# Designing a minibinder against a YtkA-like domain

The target was the YtkA-like domain-containing protein of Bacillus thermotolerans.

Target sequence: MLEVEILVPEKISLNQETILKVQVTQGKEYVEDAKEVKFELWKENQKKNSELLLAEHQGNGIYSVNKTFDEKGTYHLQTHVTARSLHTMPTKKLVVGELPKEETQSSGEGS

Starting minibinder: QYNLSLEELYKILENMERNGQFSVEEYKKIILRIYYKAKNDKEALKEFRKEFPSWHKKTSSILDDVLEKIQ

A model of the two together, with the target as the first chain:
């Protein structure tokens, strides 16, 4: 049985490069020879408009691709892993939200 | 020889995909069983032709050899 750990932040800043990655294992072994790892990415309720991104092996069973998001919202990342005669496609929800901001609101709050 | 209905075969594919991990060989076998059961039934073949591109898109490296067999 393949085990896939999706290693991405749940909250992602707009207009900053984000690394989307998985670590693929079988038992205690890193799976470094996956036939193909694709990431399918879509905005909530818009799966028909999904984007496919081909991931590259980085070592130790880690497969990754870089993505910069330019629209805020809730996204789903489905990771399609084909390895060892198995196919698995776990999904994780991503929140792509606010642009990075200065911490300018640290003065006392008004109630 | 176990003779599943088309509805049962489509259900098996749905369950494989919902469980999130499946044998490549079993996935191909189920798709081929659907094809061979459907190919002499106009409505069933139409349904298969409508569904296959979706399966192929998700798993394209897996189903290329299936594509040759169903043409």
């Amino acid at each position: 049985m393949l085990e896939v750990e999706i290693l991405v932040p749940e909250k992602i800043s707009l207009n900053q490069e984000t690394i989307l990655k998985v670590q693929v294992t079988q038992g205690k072994e890193y799976v470094e020879d996956a036939k193909e790892v694709k990431f399918e990415l879509w905005k909530e309720n818009q799966k028909k408009n999904s984007e496919l991104l081909l991931a590259e092996h980085q070592g130790n069973g880690i497969y990754s691709v870089n993505k910069t998001f330019d629209e805020k919202g809730t996204y789903h990342l489905q990771t399609h892993v084909t390895a060892r005669s198995l196919h698995t496609m776990p999904t994780k929800k991503l929140v792509v939200g606010e642009l990075p901001k200065e911490e300018t609101q640290s003065s006392g709050e008004g109630s | 020889q176990y003779n599943l209905s088309l509805e049962e075969l489509y259900k098996i594919l749905e369950n494989m995909e919902r469980n999130g991990q499946f044998s490549v060989e079993e996935y191909k076998k189920i798709i081929l069983r659907i094809y061979y059961k459907a190919k002499n039934d106009k409505e069933a073949l139409k349904e298969f032709r409508k569904e296959f591109p979706s399966w192929h898109k998700k798993t394209s490296s897996i189903l290329d050899d299936v594509l040759e067999k169903i043409q």

All structures and outcomes here were computed predictions, and none was measured in an assay.

## Helices 2, 3 and 4

Trial 1 substituted V to A at position 24, in helix 2, and S to T at position 61, in helix 4. V24 had packed against target S85 and L86, with a backbone hydrogen bond to S85, while S61 lay against target K35 and E36. This form was predicted to perform worse than the incumbent, the starting design. A24 kept the hydrogen bond but lost the packing, and T61 kept serine's neighbours. The lost packing was a plausible cause, though the paired substitutions could not be separated.

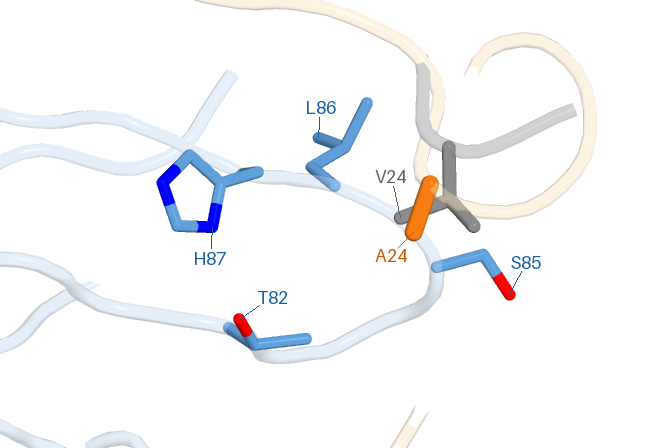
V to A at position 24 near target S85 and L86, with the old side chain gray, the new one orange and target residues blue. Here and below, any dashes link polar atoms that lie close in one sampled model; some don't hold up in repeat predictions, and the text doesn't count them.

Trial 2 substituted K to R at position 57, in helix 3, where lysine had only rested on target L52. The predicted hold on the target became much tighter, and R57 was carried forward. Arginine kept the L52 contact, formed a salt bridge with target E40 and hydrogen-bonded to target S50, while its backbone bonded to target K38. Its broad guanidinium group can donate hydrogen bonds in several directions, which probably suited this polar patch.

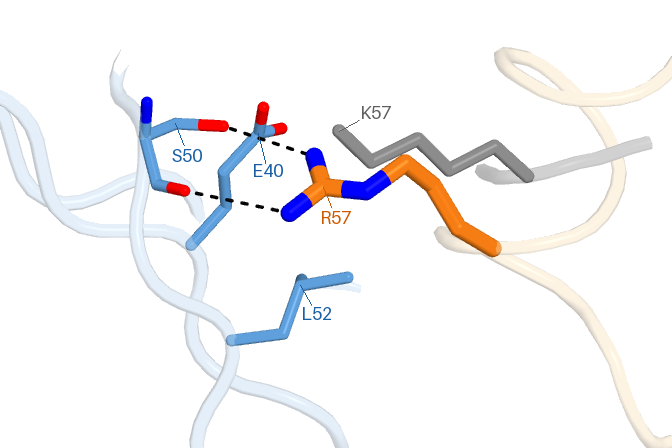
K to R at position 57, with target E40, S50 and L52.

## The short strand and the edge of helix 4

Trial 3 substituted F to M at position 22, in the binder's strand. F22 had paired backbones with target H87 and packed against target H87 and M89. In the prediction, methionine appeared to impair binding severely, and no reliable placement of the binder emerged. A flexible chain, although hydrophobic, may have been a poor replacement for a flat, rigid ring.

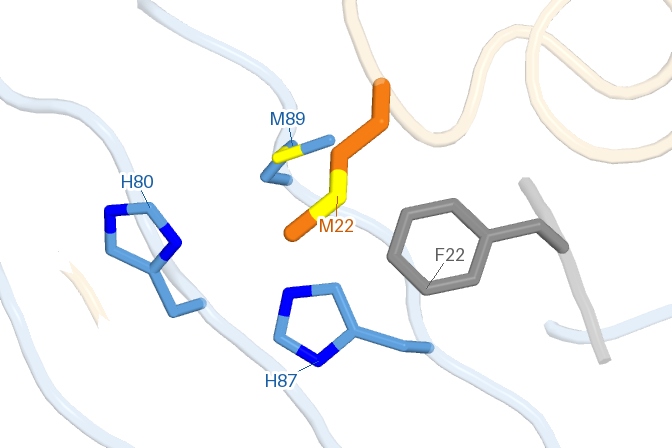
F to M at position 22, overlaid on the earlier pose, with target H80, H87 and M89.

Trial 4 substituted Q to R at position 21. This strand residue had nestled against target M1, L2 and T88 and hydrogen-bonded to the L2 backbone. The computed verdict was greatly reduced binding. The complex could not be modelled with confidence, perhaps because a longer, charged side chain could not reproduce the fit of the neutral amide.

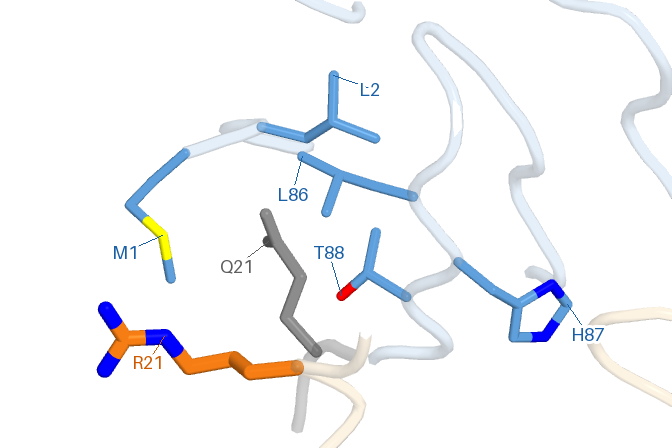
Q to R at position 21, overlaid on the earlier pose, with target M1, L2 and T88.

Trial 5 substituted S to Y at position 61. In the incumbent, serine lay against target K35 and E36 and bonded to E36 through both backbone and side chain. The tyrosine form was predicted to perform far worse. Y61 touched target K35, E36 and T82 but made neither hydrogen bond, suggesting that the ring kept helix 4 from seating closely.

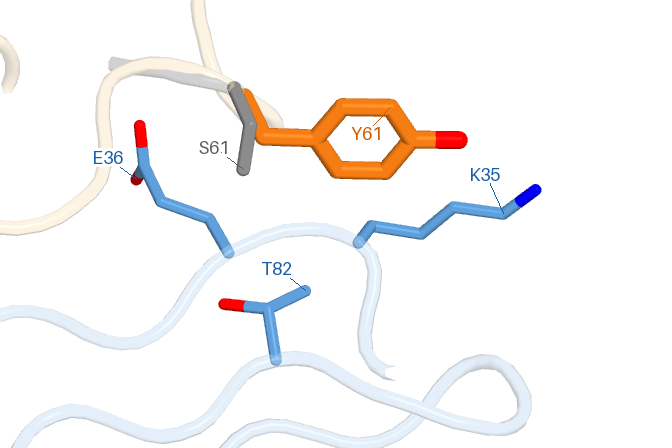
S to Y at position 61, with target K35, E36 and T82.

Trial 6 substituted Q to W at position 21, again replacing the glutamine that met target M1, L2 and T88. The modelled hold was much looser, and the binder's position was left uncertain. Since tryptophan is uncharged, charge alone seemed unable to explain this site's preferences. Size and hydrogen-bond geometry probably mattered as well.

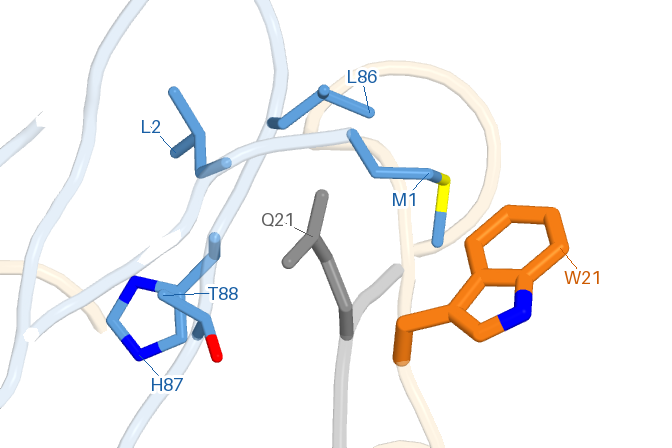
Q to W at position 21, overlaid on the earlier pose, with target M1, L2 and T88.

## The flanks of the strand

Trial 7 substituted V to A at position 24 by itself, trimming the side chain that packed on target S85 and L86. This was predicted to impair binding severely, and no dependable pose was found. Valine's branched, nonpolar surface therefore seemed important. Trial 1 had shown a milder loss, but it had included T61 and lacked R57.

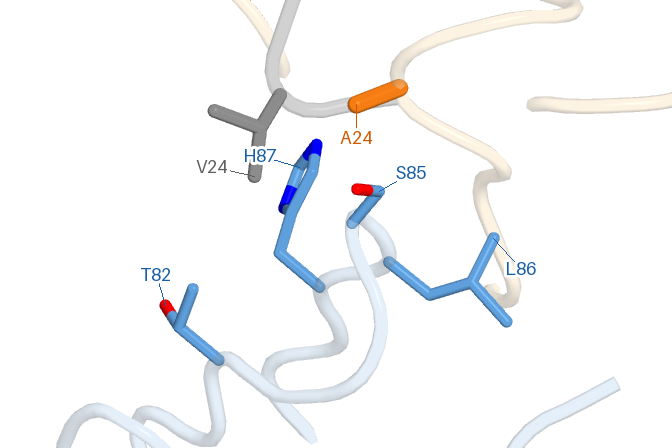
V to A at position 24, with target T82, S85, L86 and H87.

Trial 8 substituted G to Y at position 20, in the loop before the strand, where glycine's backbone had bonded to target T88. The predicted verdict was sharply reduced binding. Y20 kept that bond and added a backbone pairing with target M89, while binder R57 lost its bond to the target S50 backbone. The local contacts did not explain the result, though the loop may have needed glycine's conformational freedom.

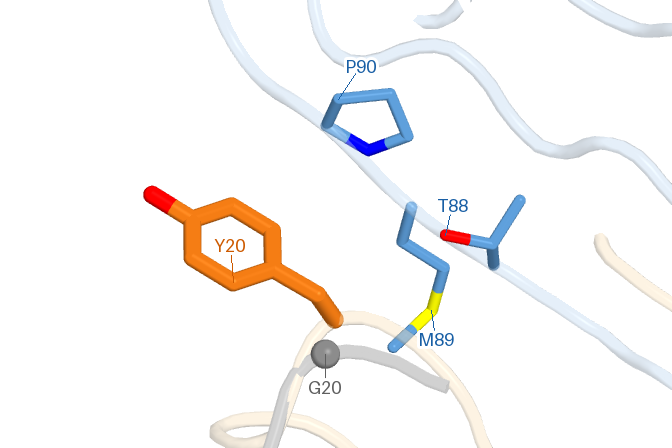
G to Y at position 20, with target T88, M89 and P90.

## Polar contacts across the interface

Trial 9 substituted R to L at position 57, replacing the arginine that engaged target K38, E40, S50 and L52. The leucine form was computed to perform far worse than the incumbent. Of those contacts, L57 retained only the packing on L52. As with the original lysine, touching L52 was apparently no match for arginine's added polar interactions.

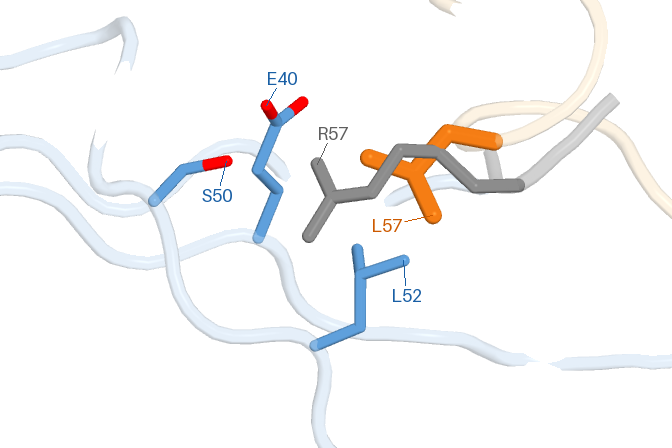
R to L at position 57, with target E40, S50 and L52.

Trial 10 substituted Q to K at position 21 and S to N at position 61. Glutamine had contacted target M1, L2 and T88, and serine target K35 and E36. The predicted hold became much looser, with no trustworthy arrangement of the two proteins. This resembled the earlier results at position 21, but either substitution could have contributed.

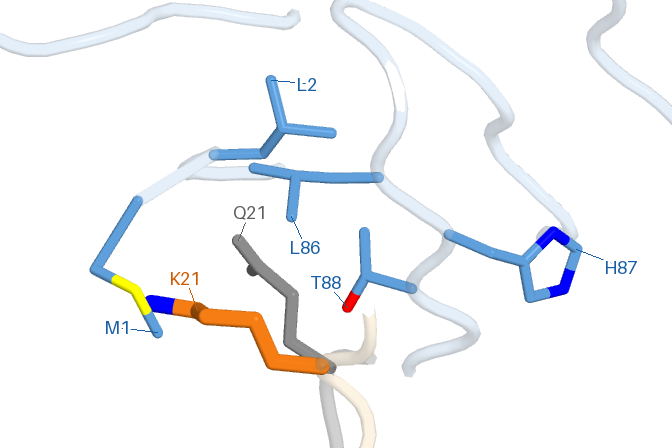
Q to K at position 21, overlaid on the earlier pose, with target M1, L2 and T88.

Trial 11 substituted S to H at position 61, where serine had packed on target K35 and E36 and bonded to E36. Histidine appeared to impair modelled binding greatly. H61 only grazed target E36 and K38, and neighbouring binder S60 lost its hydrogen bond to K38. Another ring had apparently displaced the start of helix 4.

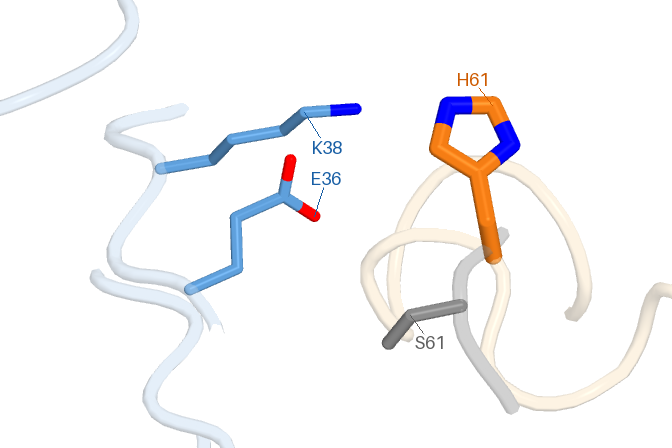
S to H at position 61, with the old binder overlaid on the new pose, near target E36 and K38.

Trial 12 substituted K to R at position 58 and S to G at position 60. K58, in helix 3, had packed on target H80 near the like-charged target K47, and S60, in helix 4, had hydrogen-bonded to target E36 and K38. The computed verdict was reduced binding. R58 made a backbone bond to H80, but G60 scarcely reached the target, and binder positions 57, 59 and 61 also lost contacts. Removing the serine hydroxyl was a plausible cause, though it was not tested alone.

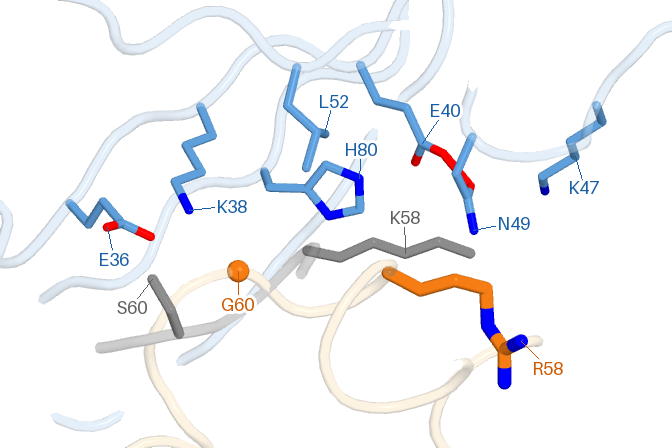
K to R at position 58 and S to G at position 60, with target E36, K38, K47 and H80.

## Around target H80 and H87

Trial 13 substituted T to R at position 59 and D to E at position 65. T59, in the loop between helices 3 and 4, had packed on target H87, whereas D65, in helix 4, had no consistent target partner. This form was predicted to perform better and became the incumbent, carrying both substitutions forward. R59 added a hydrogen bond to its packing on H87, and binder K58 gained a salt bridge with target E40. E65 still lacked a lasting contact, so arginine seemed the likelier contributor, although neither was isolated.

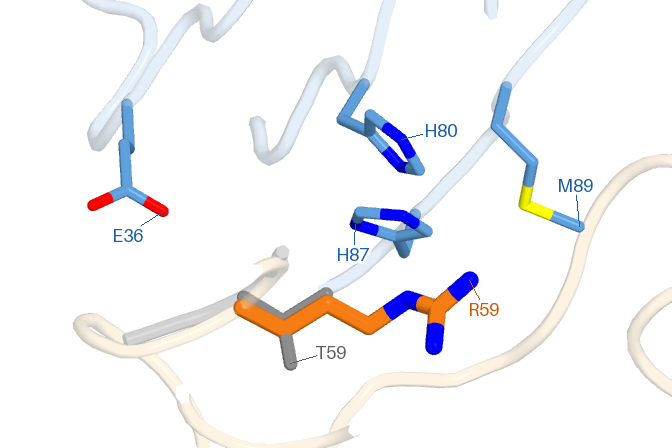
T to R at position 59, with target E36, H80, H87 and M89.

Trial 14 substituted F to T at position 22 and K to R at position 58. F22 had packed on target H87 and M89, while K58 lay against target H80 and formed a salt bridge with target E40. The expected hold was much looser. T22 preserved the backbone pairing with H87 but lost the packing, whereas R58 kept lysine's packing and salt bridge. Together with trial 3, this pointed to the missing ring, without clearing R58.

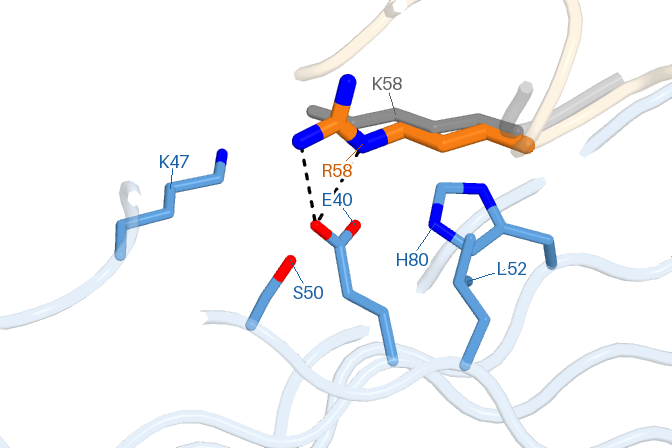
K to R at position 58, with target E40, K47 and H80.

## The margins of the interface

Trial 15 substituted G to F at position 20, where glycine now only brushed target H87, T88 and M89. Phenylalanine was predicted to impair binding. F20 made a backbone bond to T88, so lost contacts offered no explanation. As with tyrosine, an aromatic side chain may have restricted the loop leading into the strand.

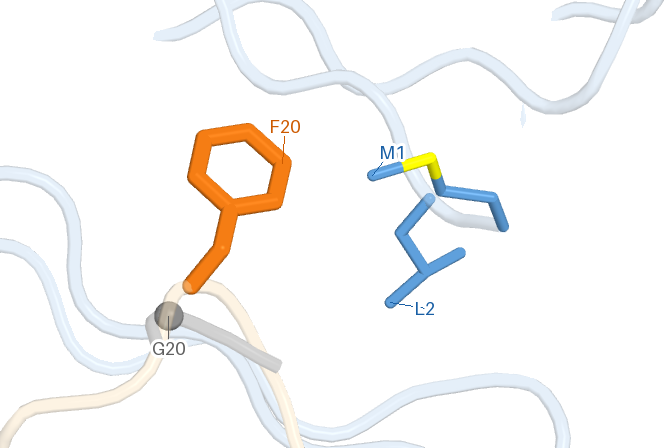
G to F at position 20, with target M1 and L2.

Trial 16 substituted S to D at position 61, whose serine had touched target K35 and hydrogen-bonded to target E36. The modelled verdict was reduced binding. D61 gained hydrogen bonds to target K35 and T82 but placed its carboxylate close to that of E36. Repulsion, along with the added bulk, probably outweighed the new bonds.

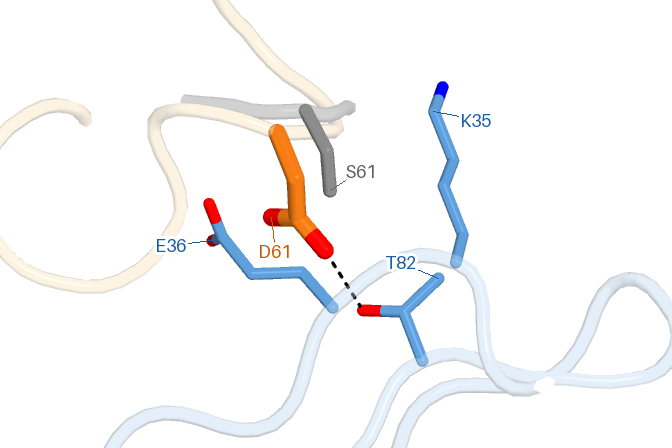
S to D at position 61, with target K35, E36 and T82.

Trial 17 substituted M to E at position 16, in helix 1, where methionine had only slight contact with target M89. The glutamate form was predicted to perform worse than the incumbent. E16 remained just as peripheral, and binder S60 even gained a backbone bond to target E36. The contacts left the loss unexplained.

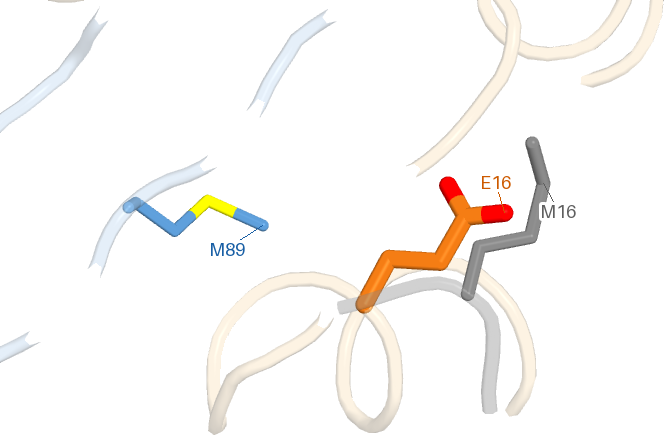
M to E at position 16, with target M89.

## The junction of helices 3 and 4

Trial 18 substituted R to K at position 57 and R to Y at position 59. R57 had bonded to target K38 and S50 and packed on target L52, while R59 had both packed on and bonded to target H87. The computed hold was much looser. K57 lost the S50 bond, Y59 lost the H87 bond, and binder K58 lost its salt bridge with target E40. Gains elsewhere, including a salt bridge from binder E65 to target K35, evidently did not compensate. The result agreed with trial 2, but the cost of Y59 itself remained unknown.

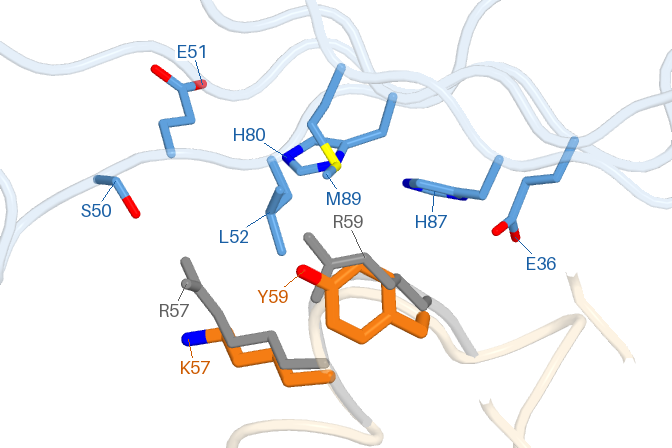
R to K at position 57 and R to Y at position 59, with target S50, L52 and H87.

Trial 19 substituted S to A at position 61, removing the hydroxyl from a residue that packed on target K35 and E36 and bonded to E36. Alanine was predicted to improve binding and was kept. A61 retained the packing, and both its backbone and that of binder S60 bonded to E36, although binder K58 lost its salt bridge with target E40. The hydroxyl was apparently dispensable, and a small, helix-favoring residue probably let the backbone approach more closely.

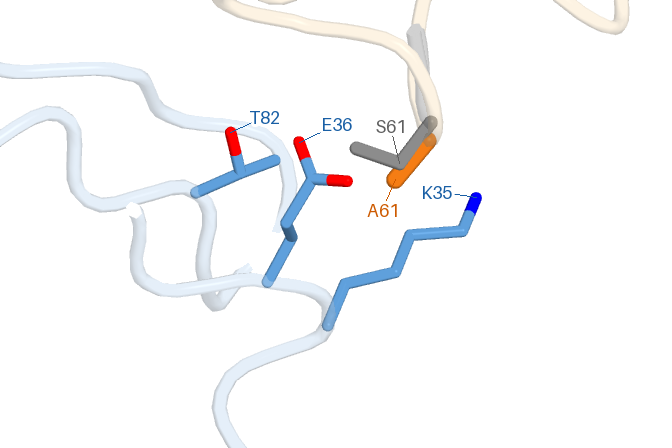
S to A at position 61, with target K35, E36 and T82.

## The interface as a whole

The best design came from trial 19 and differed from the start by R57, R59, A61 and E65. It was predicted to bind far better than the starting design, with a confidently modelled interface.

Final minibinder: QYNLSLEELYKILENMERNGQFSVEEYKKIILRIYYKAKNDKEALKEFRKEFPSWHRKRSAILDEVLEKIQ

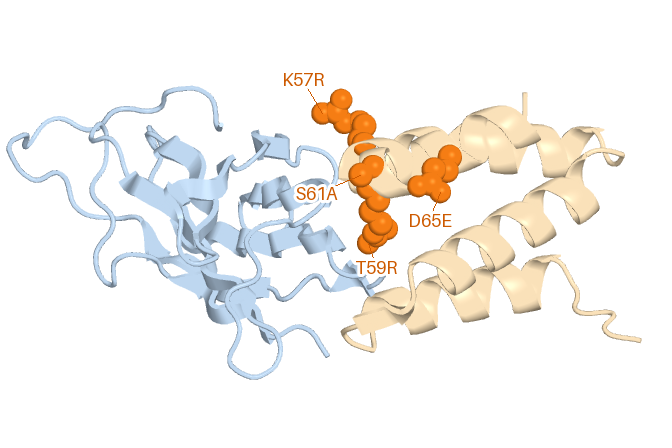
The whole final complex, with the target pale blue, the binder pale orange and side chains that differ from the start as orange spheres.

Along target residues 85 to 89, the predictions favored backbone pairing supported by well-fitted side chains. These were the binder's aromatic F22 against target H87 and M89, its branched V24 against target S85 and L86, and its neutral Q21 beside target M1, L2 and T88. They also preferred glycine to aromatic residues at binder position 20, and methionine to glutamate at 16.

At the helical junction, the predictions favored arginine at binder position 57, over target L52, although its bonds to target E40 and S50 did not persist in the final model. Binder R59 on target H87 and E65, which ultimately paired with target K35, were supported only as a pair. Binder S60 supplied hydrogen bonds to target E36 and K38, with K58 packing on target H80 and the untested I62 on target T82 and H87. Position 61 did best with a very small, uncharged side chain. The substitutions the predictions most clearly warned against were rings or a negative charge at 61, bulkier residues at 20 and 21, and the loss of F22, V24 or R57.